Ranking minibinder variants against the DisA DAC domain

The target is the DAC domain of DNA integrity scanning protein DisA from Beutenbergia cavernae.

Target sequence: DPTGRAVLRAVAPGTELRDGLERILRGRTGALIVLGYDEVVEEMCSGGFVLDVAFSATRLRELAKMDGAIVLDRGATRVLRAAVQLLPDAAIETGESGTRHRTAERAAKQTGFPVISVSQSMRIVAIYSDGRRWVLEDS

Starting minibinder sequence: SQEERIDEVFKSVISIFKDIKDSQGHLDAVLRIIEKPDGRLVITFEVSPDQFEELFSKLSKLSEAEIRSRPAPPNRLIEVIQKEEN

All structures and outcomes here come from comparing computed predictions, and none is measured.

Q: Trial 1 makes the substitutions E3K/I6A/F17Y in the binder's first helix. How does it compare with the starting design?

A: It ranks higher and becomes the baseline. Binder Tyr17 rests against target Phe49, as the phenylalanine did, and also reaches target Met66, which binder Lys18 releases. Binder Phe10 adds a contact with target Glu62. Position 3 has no lasting partner, and position 6 only grazes target Arg59 before and after. Tyrosine's longer reach may help, but its effect is not isolated.

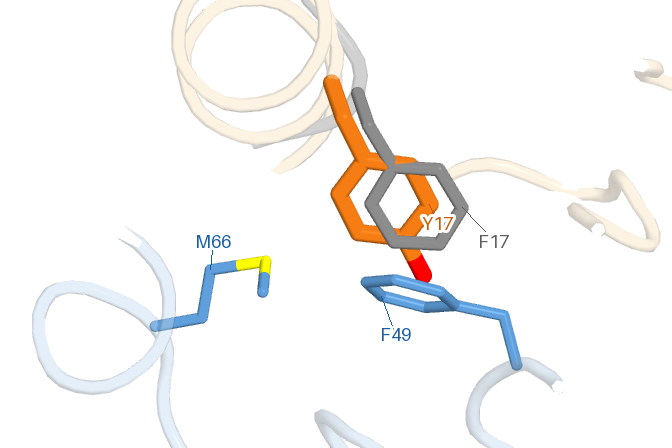
F17Y is shown with the old side chain in gray, the new one in orange, and target Phe49 and Met66 in blue. Dashes in these pictures mark polar contacts in a single prediction; some don't hold up in repeat predictions, and the text doesn't count them.

Q: Trial 2 places I14L/Q24L/K36R in the first helix and first strand. What happens?

A: The modelled interaction gets stronger, and all three substitutions carry forward. Binder Leu14 keeps isoleucine's contacts with target Phe49 and Leu63 while trading Met66 for Glu62, and binder Lys18 returns to target Met66. Positions 24 and 36 do not engage the target, so a plausible explanation is that leucine, branching farther from the backbone, fits this largely nonpolar patch better.

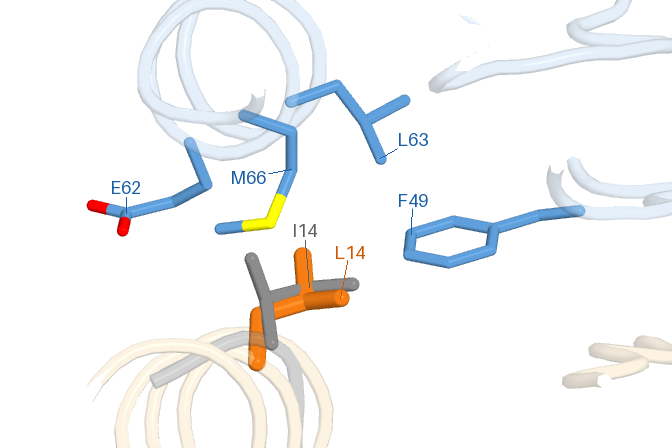
I14L appears beside target Phe49, Glu62, Leu63 and Met66.

Q: How do the strand substitutions R32Y/I33L/L41Q fare in trial 3?

A: The variant ranks far lower, so the baseline stands. Binder Tyr32 lies against target Val50 as arginine did. Leu33, however, loses isoleucine's contact with target Leu51 and its backbone hydrogen bond to Asp52. Binder Gln41 gives up faint contacts with target Val53 and Arg59, and binder Phe10 leaves target Leu51 and Arg59. Beta-branched isoleucine suits strands and may support the pairing between the chains better than leucine.

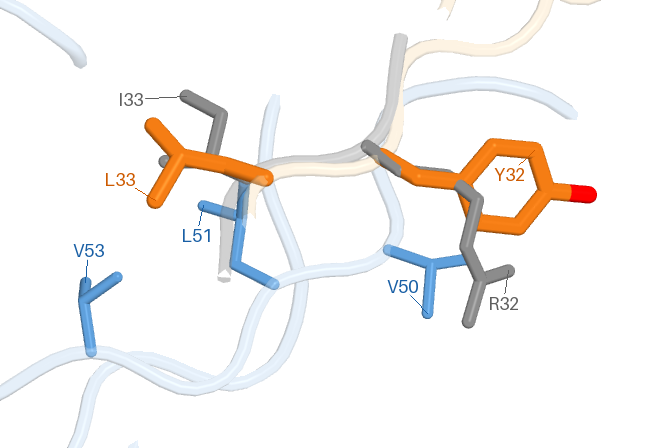
I33L and R32Y are drawn with target Val50, Leu51 and Val53.

Q: Trial 4 spreads R36K/S48A/F56Y/K61G over the first strand, a loop and the second helix. What is the effect?

A: Predicted affinity is about the same, and the baseline stays. None of these positions has a lasting contact with the target, before or after. Binder Lys3 comes near the similarly charged target Arg59, with no evident net cost.

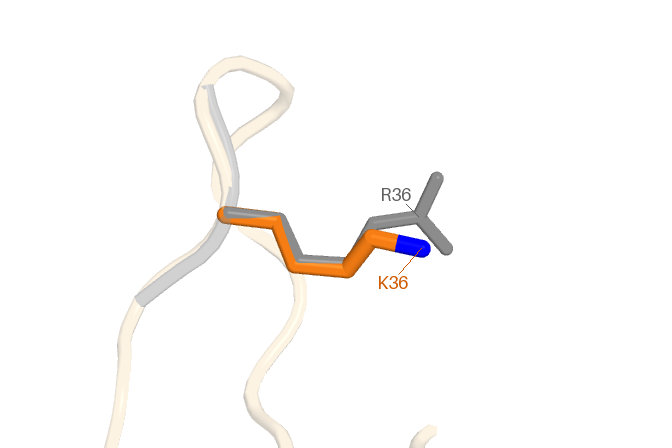
R36K is shown with no target residue near enough to draw.

Q: Trial 5 joins a first-strand substitution to the same second-helix pair, giving V30D/F56Y/K61G. Where does it rank?

A: It ranks roughly level with the baseline and is not kept. The substituted residues remain out of steady contact. Binder Leu14 shifts from target Glu62 to Met66, and binder Ile33 loses target Val53, adjustments that appear to be tolerated.

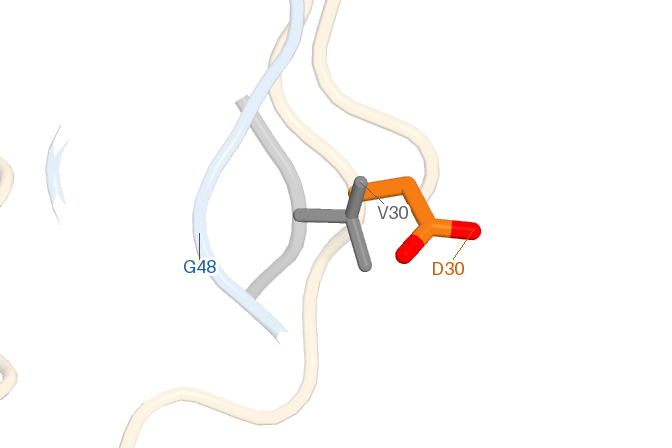
V30D appears with target Gly48.

Q: What does A6Q/K11R/Y17R/K18Q, all in the first helix, do in trial 6?

A: It is expected to reduce affinity greatly and is dropped. Binder Gln6 gains a hydrogen bond to target Arg59, and binder Arg11 a salt bridge to target Glu62. Binder Arg17 still meets target Phe49, but Gln18 only brushes target Met66, and binder Leu14 moves from target Glu62 and Leu63 to Met66. The new polar links apparently cannot offset the altered packing, though no single substitution can be blamed.

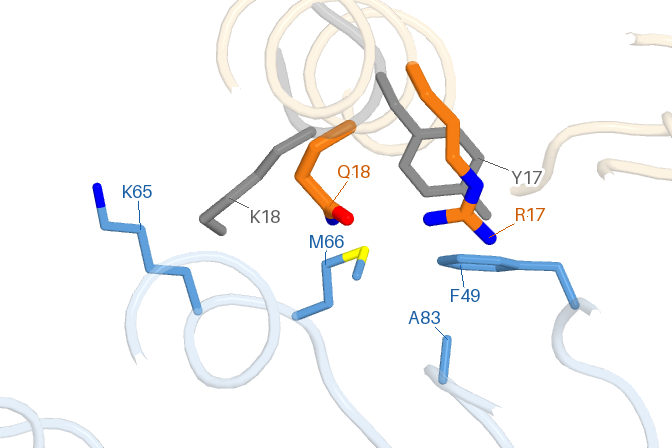
Y17R and K18Q are drawn with target Phe49, Lys65, Met66 and Ala83.

Q: Trial 7 puts F10W/Y17K/K18G/V30Q into the first helix and first strand. How does it compare?

A: This is expected to be a much weaker binder, and the baseline holds. Binder Trp10 keeps phenylalanine's partners and adds target Val53. Yet binder Lys17 loses target Phe49, Gly18 loses target Met66, and Leu14 again leaves target Glu62 and Leu63. Position 30 stays unengaged. The bulkier ring may displace the helix, or glycine may loosen it, but the trial cannot separate these from the loss at position 17.

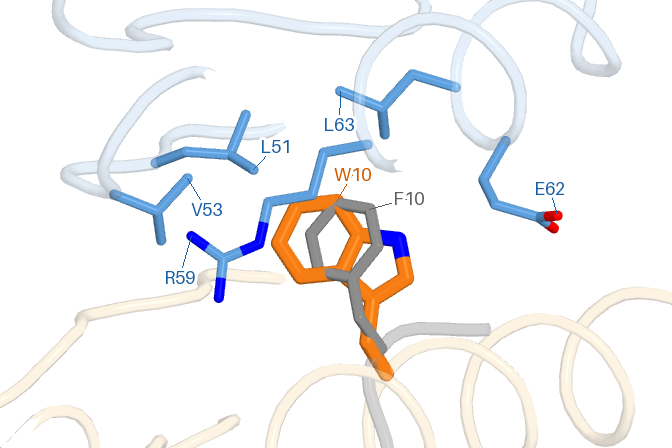
F10W is shown among target Leu51, Val53, Arg59, Glu62 and Leu63.

Q: Trial 8 makes L24Q/R36K/S48A/K61G, in two helices, the first strand and a loop. What follows?

A: It ranks slightly higher and becomes the baseline, with positions 24 and 36 back to their starting residues. None of the substituted positions steadily touches the target, so the contacts do not explain this small gain.

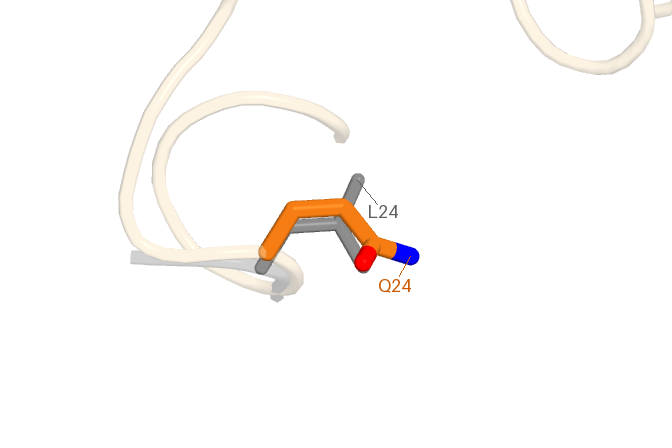
L24Q appears with no target residue within drawing range.

Q: How does the design respond in trial 9 to D7Y/F10D/Y17F/E35Y, in the first helix and first strand?

A: It ranks far lower and is set aside. The binder cannot be placed reliably, so only the old contacts can be read. Binder Asp7 and Glu35 both formed salt bridges with target Arg59, Glu35 also paired with target Arg78, and binder Phe10 covered target Leu51 and Leu63. Removing those acids while putting a charge on a nonpolar patch probably undermines the interface.

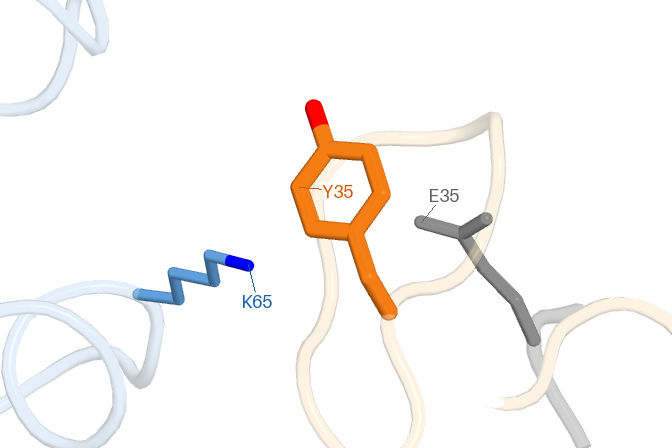
E35Y is shown with target Lys65, the old binder overlaid on the new pose.

Q: Trial 10 changes the first helix by D7S/K11Y/L14M. What is the result?

A: The modelled interaction gets much weaker, leaving the baseline in place. Binder Ser7 loses aspartate's salt bridge to target Arg59 and its contact with Thr58. Binder Tyr11 still meets target Glu62, while Met14 keeps target Phe49 but exchanges Glu62 and Leu63 for Met66. Both the missing charge pair and the changed fit at position 14 may contribute.

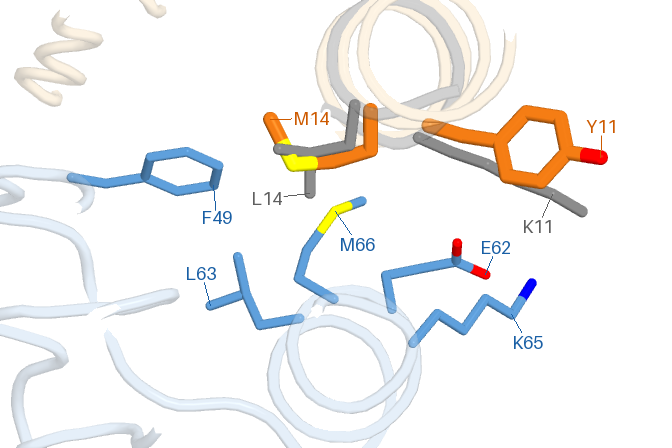
L14M and K11Y are drawn with target Phe49, Glu62, Leu63, Lys65 and Met66.

Q: In trial 11, the first helix and first strand receive Y17M/K18Q/E35K. How does the variant fare?

A: It is expected to be a weaker binder and is not kept. Binder Lys35 loses all of glutamate's contacts, including hydrogen bonds to the backbone of target Asp52 and Ala54 and salt bridges to Arg59 and Arg78. The binder shifts, and its Asp7 loses the bridge to target Arg59. Binder Met17 retains target Phe49, while Gln18 only skims target Phe49 and Met66. Charge reversal beside the arginines is a likely cause.

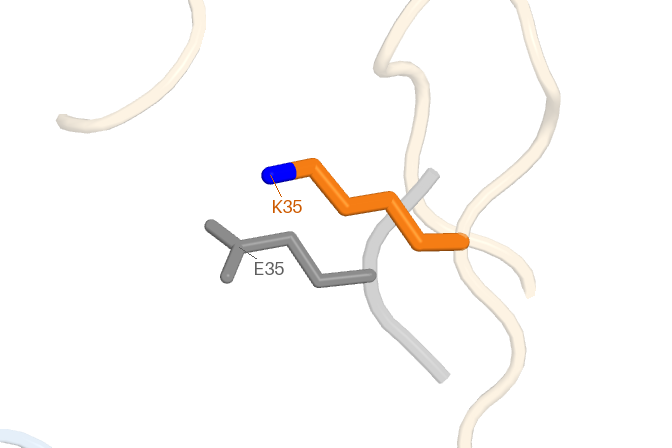
E35K is shown with the old binder overlaid on the new pose and no target residue near enough to draw.

Q: Trial 12 makes K3E/L14I/F45L in the first helix and second strand. Where does it land?

A: It ranks lower, and the baseline remains. Binder Ile14 again touches target Met66 in place of Glu62, binder Glu3 loses a faint contact with target Ser56, and position 45 has no steady partner. This agrees with trial 2 in suggesting leucine at position 14, although neither trial tests it alone.

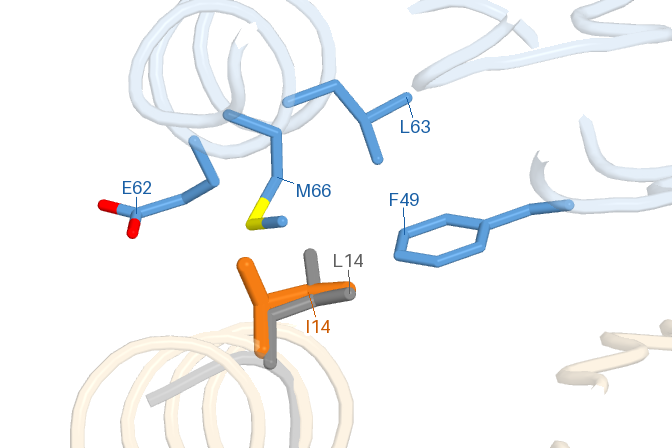
L14I appears beside target Phe49, Glu62, Leu63 and Met66.

Q: What comes of K11E/L31N/I33M/E35W, mostly in the first strand, in trial 13?

A: The set is expected to reduce affinity sharply and is discarded. No dependable binding geometry emerges. In the baseline, binder Leu31, Ile33 and Glu35 pair through their backbones with target Val50 and Asp52, so replacing them together may disrupt the shared sheet. Binder Glu11 could also repel target Glu62, which lysine contacted.

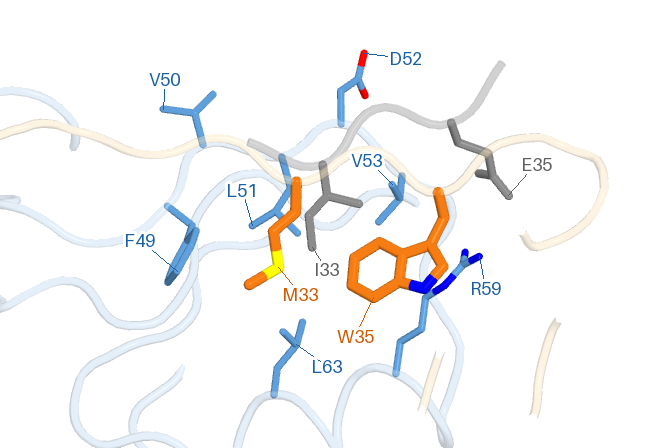
I33M and E35W are drawn with target Phe49 through Val53, Arg59 and Leu63.

Q: Trial 14 brings K3T/R32L/I33R to the first helix and first strand. What happens?

A: The variant ranks far below the baseline, which stays. Binder Arg33 still lies against target Leu51 and Val53, but loses the backbone hydrogen bonds to Val50 and Asp52 and brings positive charge near Arg59. Binder Leu32 keeps target Val50, and Thr3 loses only a light touch on target Ser56. Broken strand pairing and repulsion are the likeliest reasons.

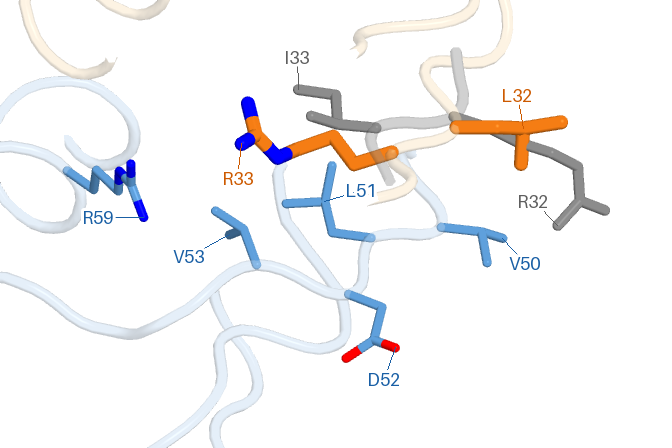
I33R and R32L appear with target Val50 through Val53 and Arg59.

Q: How does A6I/Y17M/A29V, in the first helix and first strand, perform in trial 15?

A: The modelled interaction is essentially unchanged in strength, and the baseline is retained. Binder Met17 keeps target Phe49, while Ile6 and Val29 graze target Arg59 and Val50, respectively. The binder shifts, so that its Leu14 and Leu31 leave target Phe49 and its Lys21 arrives there. An aromatic ring at position 17 therefore seems dispensable in this setting.

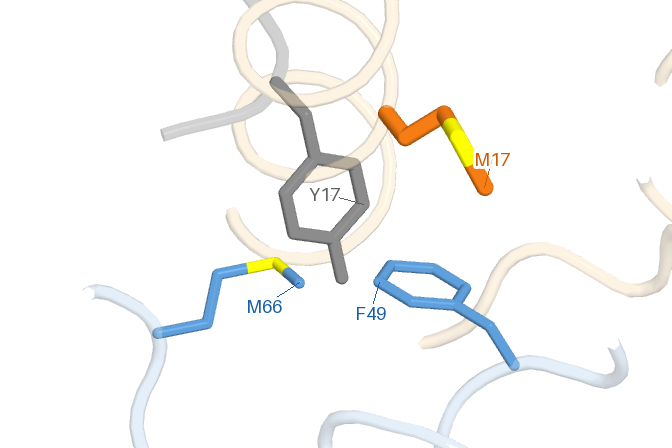
Y17M is shown beside target Phe49 and Met66.

The best design overall comes from trial 8. It carries E3K/I6A/I14L/F17Y/S48A/K61G, ranks far higher than the start, and has a confidently predicted interface.

Final sequence: SQKERADEVFKSVLSIYKDIKDSQGHLDAVLRIIEKPDGRLVITFEVAPDQFEELFSKLSGLSEAEIRSRPAPPNRLIEVIQKEEN

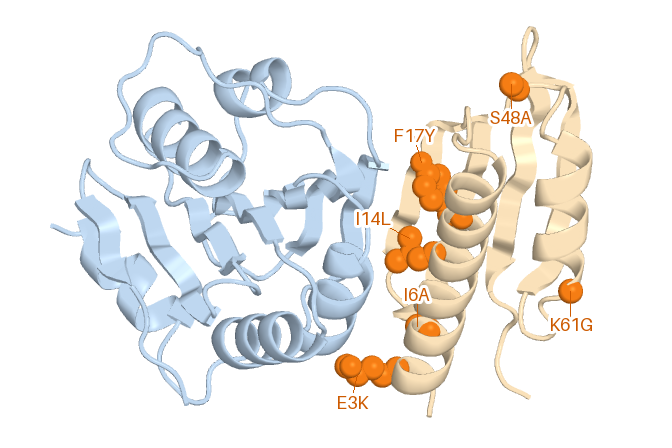
The final complex shows the target in pale blue and the binder in pale orange, with side chains that differ from the start as orange spheres.

The predictions favor a binder that pairs a strand with target Val50 and Asp52 and lays a helix over the neighboring nonpolar surface. Because substitutions come in groups, the preferences at individual positions are inferences. On the binder's strand, they are nonpolar Leu31 against target Phe49, beta-branched Ile33 against target Leu51 and Val53, and acidic Glu35 facing target Arg59 and Arg78.

On the binder's helix, the predictions favor acidic Asp7 for target Arg59, with hydrophobic Phe10 and Leu14 around target Leu63. Tyrosine or possibly methionine at position 17 suits target Phe49, and the long side chains of binder Lys11 and Lys18 rest on target Glu62 and Met66. The changes to avoid are those seen in lower-ranking variants: removing the acids at binder positions 7 and 35, placing positive charge at 17, 33 or 35, disturbing the strand pairing, or pulling position 14 away from target Leu63.